Client: The target is a DNA endonuclease from unclassified Caudoviricetes: MSEVLWKAVEGYEGLYEVSSDGRVRSLNYGGVKGKVRELSPWSNKGYPRVRLWKDKKPAKKLVHRLVAQAFIKNPKNLPEVNHIDENPSNCHLSNLEWCSRKYNNSYGTGNERRSKKLMNGKLSKPVVAMDPHSGKVIYSFESLREAGRSGFDPPNISSCCRGKLRTHGGFIWKYLNT

The starting minibinder is: MSLEEMIKKALKELYEDDELENSEKNAQEFLLELLSYGLGYSEKEAEKIAKEMPEVFKKLIKEVREERKKQ

Folding the sequences together gives this model.
Amino acid sequence: MSEVLWKAVEGYEGLYEVSSDGRVRSLNYGGVKGKVRELSPWSNKGYPRVRLWKDKKPAKKLVHRLVAQAFIKNPKNLPEVNHIDENPSNCHLSNLEWCSRKYNNSYGTGNERRSKKLMNGKLSKPVVAMDPHSGKVIYSFESLREAGRSGFDPPNISSCCRGKLRTHGGFIWKYLNT
Amino acid sequence: MSLEEMIKKALKELYEDDELENSEKNAQEFLLELLSYGLGYSEKEAEKIAKEMPEVFKKLIKEVREERKKQ
């Protein structure tokens, strides 16, 4: 049983939080300090949304993007968030990944089968991304799966860790258990 | 401008049709939020108004939706 985590919504620190399972809450509902209330999302074409208020201005936010922004590193500044199970209402952290527009447009074709086949049993391994010039660790991921959700390619990461490739995504990659 | 006119103007400016449909279902909550965050009412005043006026708010939502259908 995994615990539900809560993190501040970027740009709304102290005002709103988003959970790892796709819930959004106000920390000061109605302007009342400490009055916590979970928001009621609505859907547009199946995509859950909430309205957040700051400085008397509302802003519509896509819940799945709030989850990804809070919980999934985006070092490549990828523009889109893909639902791995193709269900836009499933905003759980484990179901989301940063991706390119091209990847998102072609998702659900042959890529799923190939990736699953190649990475069986390896996706749980923790990895680090290191600057090839300085050797400093720039990113740490608890799993190859997490690095994949951040827009890197787990098969290429594995190849780097095994010495088959020198770099991927501009980084040297190592398994943490060495 | 009356409170009803201010609310209707905000609905026209800020809410898409799918959002208006959800606002009818959660009228008291959405009205409270609009009054407190958008129009500067205290939470206590906004809560009182939102409890007393949910049918007026739903009426205004329906009016905005109907006006948009004519465009």

Consultant: All structures and shifts in binding discussed here are computed predictions, untested by measurement.

Client: What does E19S do in the binder's second helix?

Consultant: Predicted binding is about the same, so the starting design stays. Serine gives up glutamate's salt bridge to target R51 and its packing against target W42. Binder F30 and E33 pick up contacts with target R51 and W53 respectively, which may compensate.

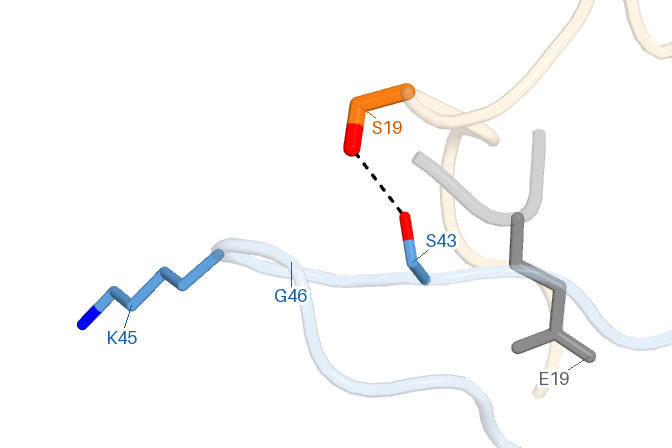
E19S, with the old binder overlaid on the new pose, shows the old side chain in gray, the new in orange, and target S43, K45 and G46 in blue. Here and below, any dashes link polar atoms that lie close in one sampled model; the discussion ignores those that don't recur across predictions.

Client: What about E19M, with Y15L in the preceding loop?

Consultant: Predicted binding is stronger, making this the best design so far. Binder L15 loses tyrosine's contact with target R51, while M19 lies against target R51 and P58. Binder N26 and F30 also reach that arginine. Methionine may suit the nonpolar surfaces of proline and the arginine stem, though this variant cannot separate the two changes.

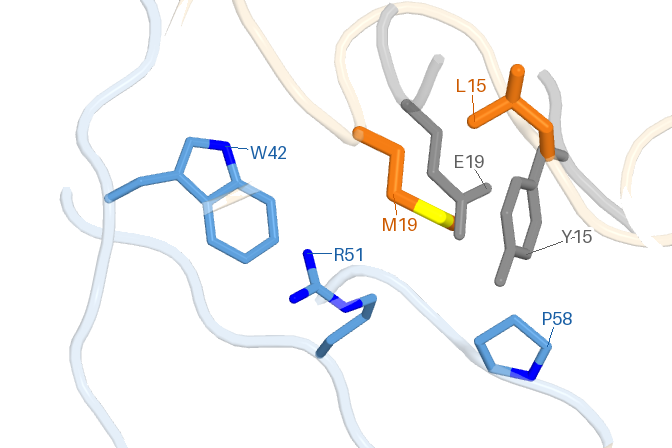
E19M and Y15L appear with target W42, R51 and P58, the old binder overlaid on the new pose.

Client: And D18A and E21R in helix two, with L34A and Y37F in helix three?

Consultant: Predicted binding is far weaker, with no reliable bound arrangement. In the best design so far, binder D18 and E21 only graze the target, but L34 and Y37 both rest against target W53, and the tyrosine hydrogen bonds to target Y16 and the G30 backbone. Shrinking the leucine and removing the hydroxyl could undermine that patch.

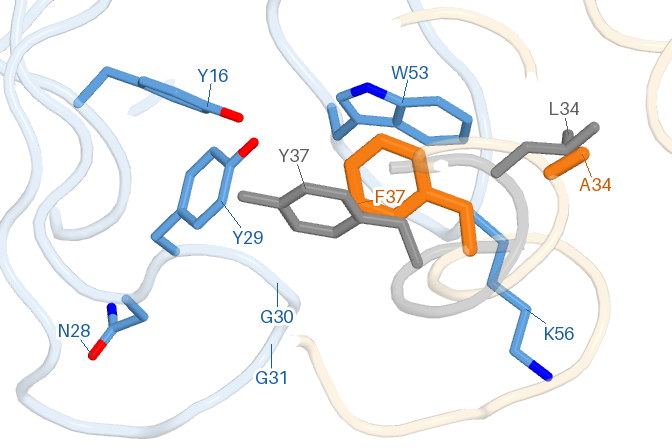
Y37F and L34A are overlaid on the earlier pose, near target Y16, G30 and W53.

Client: How does L14F in helix one fare with Y37K?

Consultant: The pair weakens predicted binding. Binder L14 touches target W53, K57 and P58, whereas phenylalanine keeps only P58. Binder K37 hydrogen bonds to target Y16, S26 and N28, but loses tyrosine's contacts with target Y29 and G30. New hydrogen bonds may not repay lost packing and the cost of partly burying a charge.

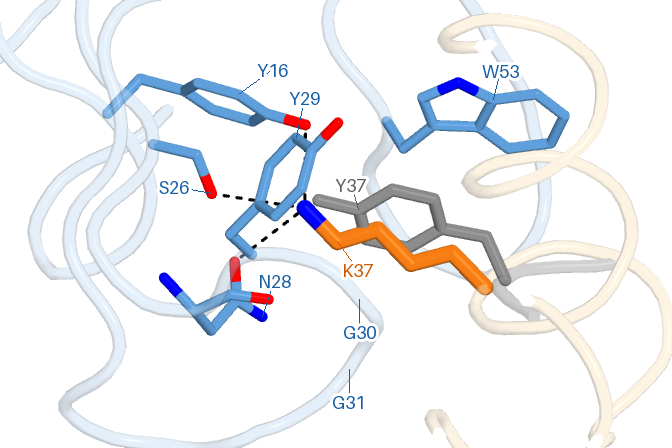
Y37K is shown among target Y16, S26, N28, Y29, G30 and W53.

Client: What happens with S23V in helix two?

Consultant: It gives stronger predicted binding and is carried forward. Neither side chain touches the target steadily, so the effect looks indirect, perhaps through the binder's own packing. Binder L15 now meets target P58, and M19 shifts from target R51 toward A59 and K60.

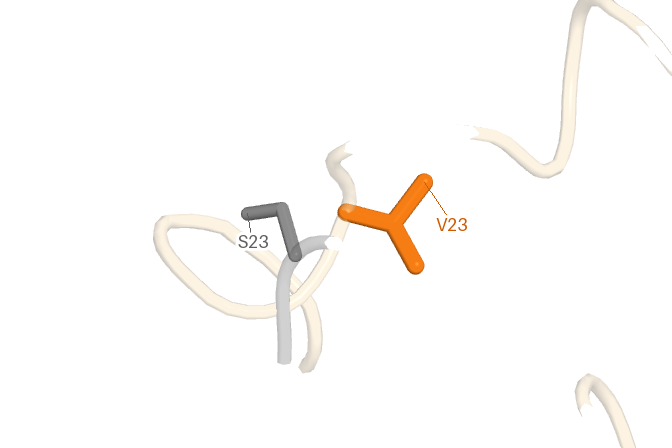
S23V is shown with no target residue close enough to draw.

Client: Suppose E21D is paired with E55P in helix five?

Consultant: Predicted binding is weaker. The shorter aspartate loses binder E21's hydrogen bond to target N44. Binder position 55 has no lasting target contact either way, but proline tends to disrupt helices, so either change could be responsible.

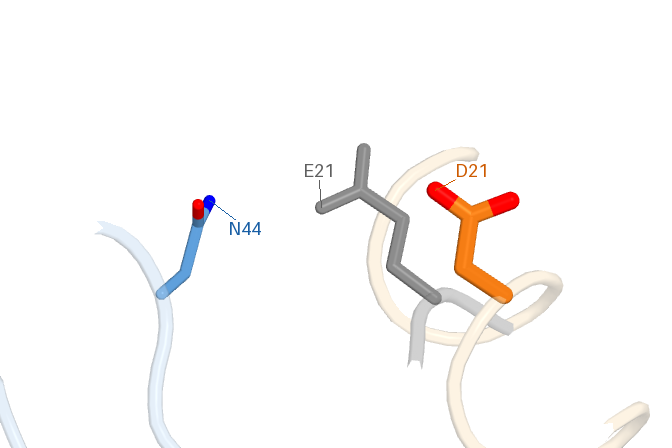
E21D appears beside target N44.

Client: What about L14I, D18E, E29D and E45Q, spread over the first four helices?

Consultant: This variant has weaker predicted binding. Binder I14 only brushes target P58, and E18 loses aspartate's salt bridge to target K60. Binder D29 trades a hydrogen bond to target S40 for a salt bridge to R37, while binder position 45 stays out of contact. Even conservative changes alter shape and reach, which may matter here.

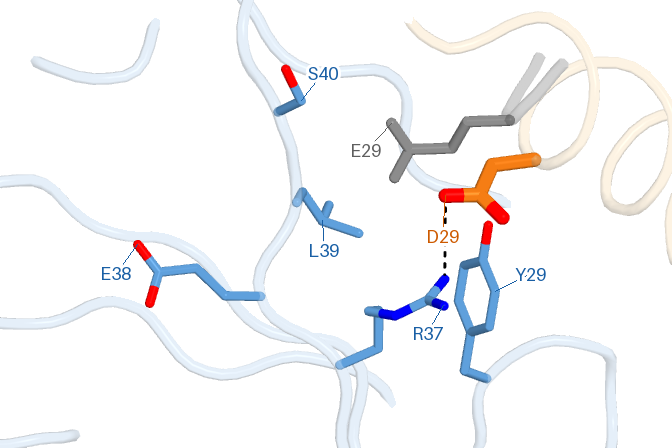
E29D is shown with target Y29, R37 and S40.

Client: And L14D with F30E in helix three?

Consultant: Predicted binding becomes much weaker, and no dependable complex emerges. Binder L14 ordinarily sits against target P58, and F30 against target R51. Although glutamate could in principle pair with arginine, these sites seem to favor nonpolar bulk.

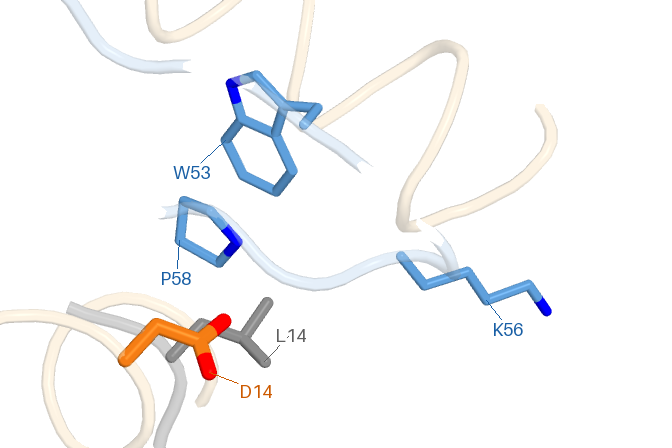
L14D is overlaid on the earlier pose beside target W53, K56 and P58.

Client: What comes of M19F, E21D, N22M and E29M together?

Consultant: Far weaker predicted binding, with the binder's placement uncertain. Beforehand, binder M19 fits against target P58, A59 and K60, while binder E21, N22 and E29 hydrogen bond to target N44, the S43 backbone and S40 respectively. A rigid ring may fit poorly where methionine bends, and the other changes put those bonds at risk.

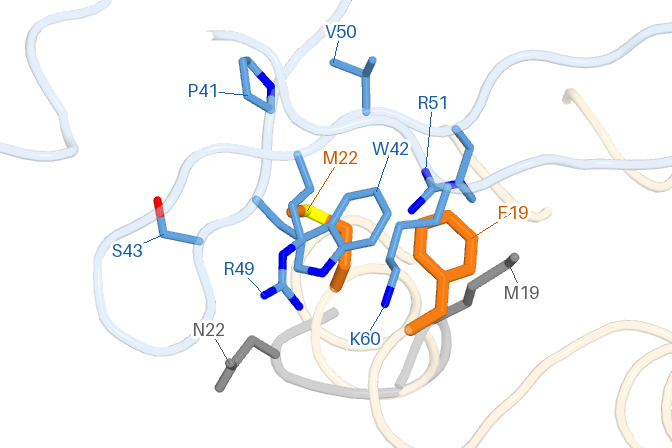
M19F and N22M are overlaid on the earlier pose near target W42, S43, R51 and K60.

Client: What does Y37M do alone?

Consultant: It makes predicted binding weaker. Methionine preserves packing with target G30 and W53 but lacks tyrosine's hydrogen bond to the G30 backbone, a plausible cause. Binder E21 also loses its bond to target N44.

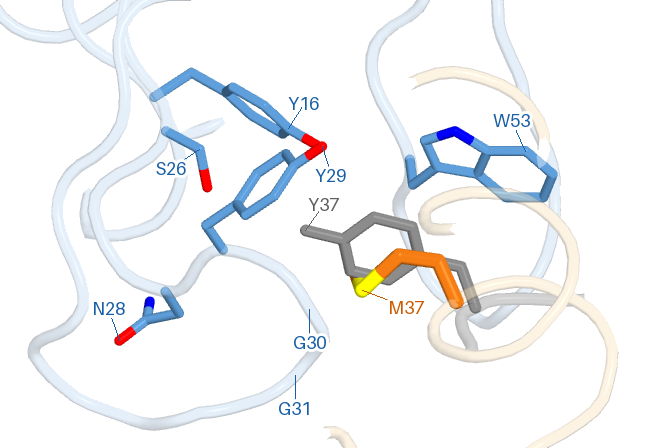
Y37M is shown with target Y16, G30 and W53.

Client: How about F30Y and E33I, both in helix three?

Consultant: Predicted binding is far weaker, and no trustworthy pose results. Binder E33 normally forms a salt bridge with target R51 and a hydrogen bond with W53, and isoleucine can supply neither. The added hydroxyl at binder position 30, beside that same arginine, may also interfere.

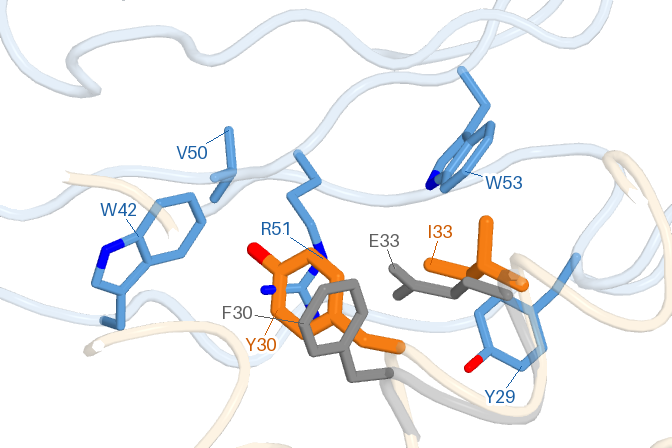
E33I and F30Y are overlaid on the earlier pose with target Y29, R51 and W53.

Client: And E21L, E29Y and E33Q, plus E43L in helix four?

Consultant: Together they leave predicted binding much weaker. Binder L21 and Y29 lose the hydrogen bonds to target N44 and S40. Binder Q33 still touches target W53, but without the hydrogen bond or the salt bridge to target R51. Binder L43 lies against target K35 but cannot pair with its charge. Packing alone apparently does not replace these polar interactions.

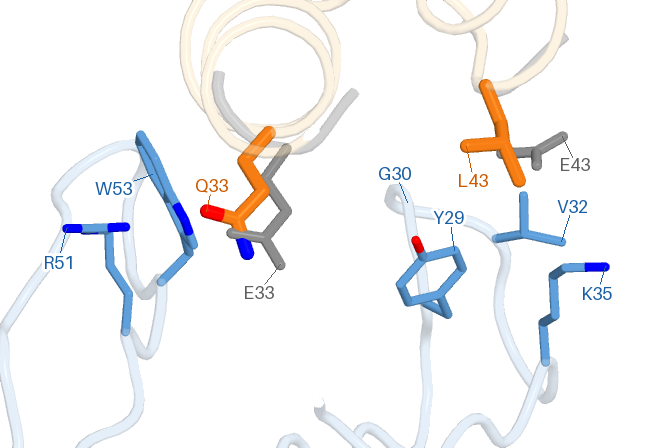
E43L and E33Q appear with target V32, K35, R51 and W53.

Client: What if L15Y restores the original loop residue?

Consultant: Predicted binding is essentially unchanged, so leucine stays. Tyrosine keeps the contact with target P58 and adds W53, while binder E33 loses its hold on that tryptophan. This tolerance suggests that E19M mattered more in the earlier pair.

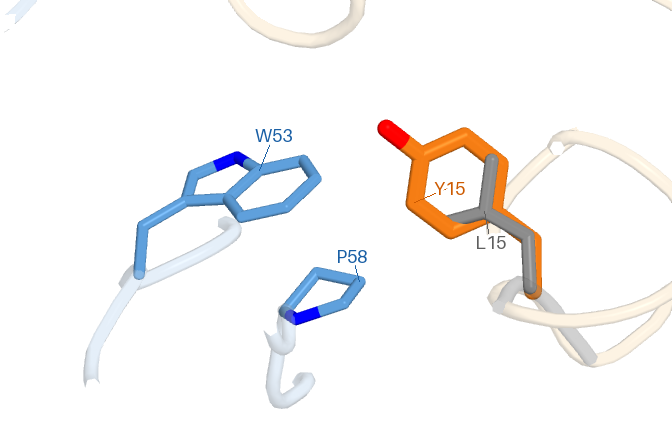
L15Y is shown beside target W53 and P58.

Client: How does L32F in helix three turn out?

Consultant: Predicted binding weakens. The ring retains leucine's contact with target Y29 and reaches G30, but binder E21 and E29 lose their hydrogen bonds, and binder E43 leaves target G30. The extra bulk may nudge the binder out of position.

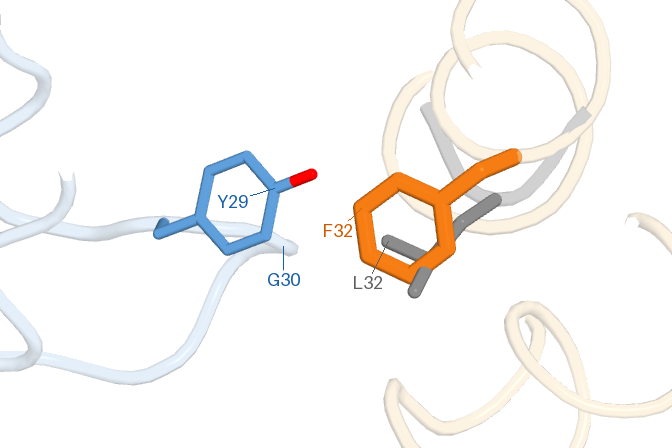
L32F appears with target Y29 and G30.

Client: What about E29Y with E33F?

Consultant: Predicted binding is far weaker, without a credible docked structure. The variant replaces the binder glutamates that bond to target S40, R51 and W53 with bulky rings. Every variant replacing binder E33 fares very poorly, which points to its importance, although none changes it alone.

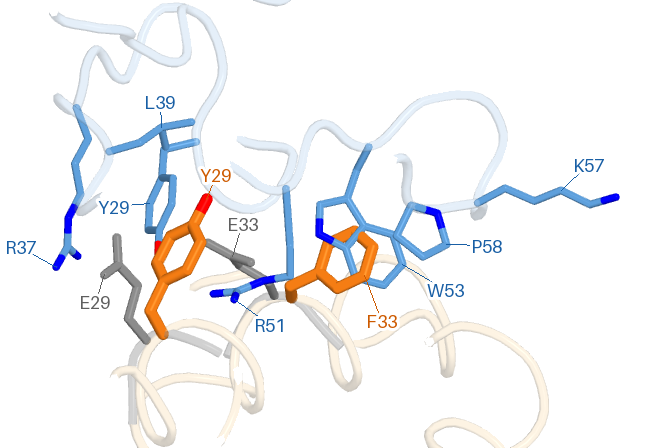
E33F and E29Y are overlaid on the earlier pose near target Y29, R37, R51 and W53.

Client: And E16D in the loop, with S36T, Y37M and L39F in helix three?

Consultant: Predicted binding is stronger, and all four changes are kept. Binder D16 forms a salt bridge to target K60 that E16 lacks in the preceding best design. Binder T36 touches target G30 as serine does, M37 keeps its packing with target G30 and W53 without the backbone bond, and F39 makes no persistent contact. Binder D18 gains hydrogen bonds to target W42 and N44. Since Y37M alone is unfavorable, the other changes probably offset it or alter its setting, but none can be singled out.

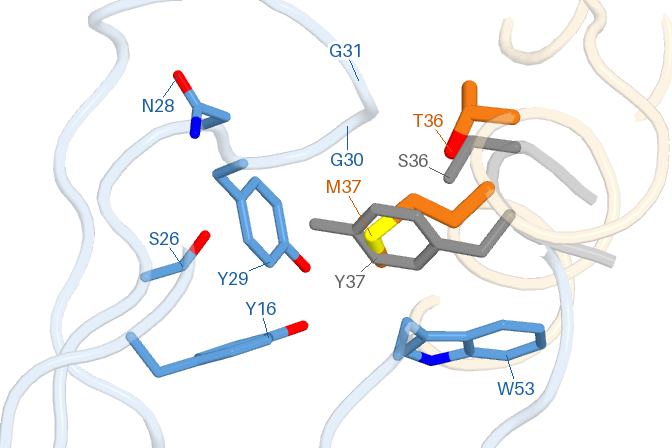
Y37M and S36T are shown with target Y29, G30 and W53.

Client: Which design is best overall?

Consultant: The one carrying Y15L, E16D, E19M, S23V, S36T, Y37M and L39F, which has a confidently modelled interface and far stronger predicted binding than the start: MSLEEMIKKALKELLDDDMLENVEKNAQEFLLELLTMGFGYSEKEAEKIAKEMPEVFKKLIKEVREERKKQ

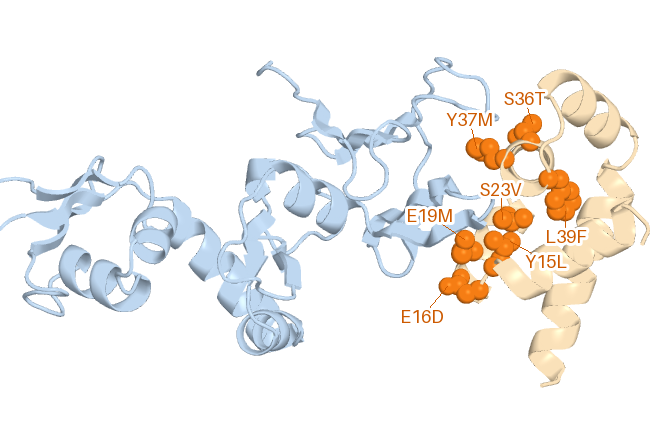
The whole complex shows the target in pale blue and the binder in pale orange, with side chains that differ from the start as orange spheres.

Client: What does this target want from a binder?

Consultant: The predictions favor acidic side chains facing its basic ones: binder D16 at target K60, D18 at target R49 and K60, E33 at target R51, and E43 at target K35. Hydrogen bonds supplement these, from binder D18 to target W42 and N44, N22 to target R51, and E33 to target W53.

They also favor fitted nonpolar packing: binder L14 on target P58, flexible M19 across target W42, R51, P58 and K60, and binder F30, L34 and M37 around target W53. At binder position 37, tyrosine is preferred to methionine when nothing else changes, and valine helps at position 23 without steady target contact.

The predictions discourage extra bulk at binder position 32. On the less certain evidence of combined changes, they also discourage charging the nonpolar patch, shrinking binder L34, putting proline in a helix, and removing interface carboxylates, especially binder E33.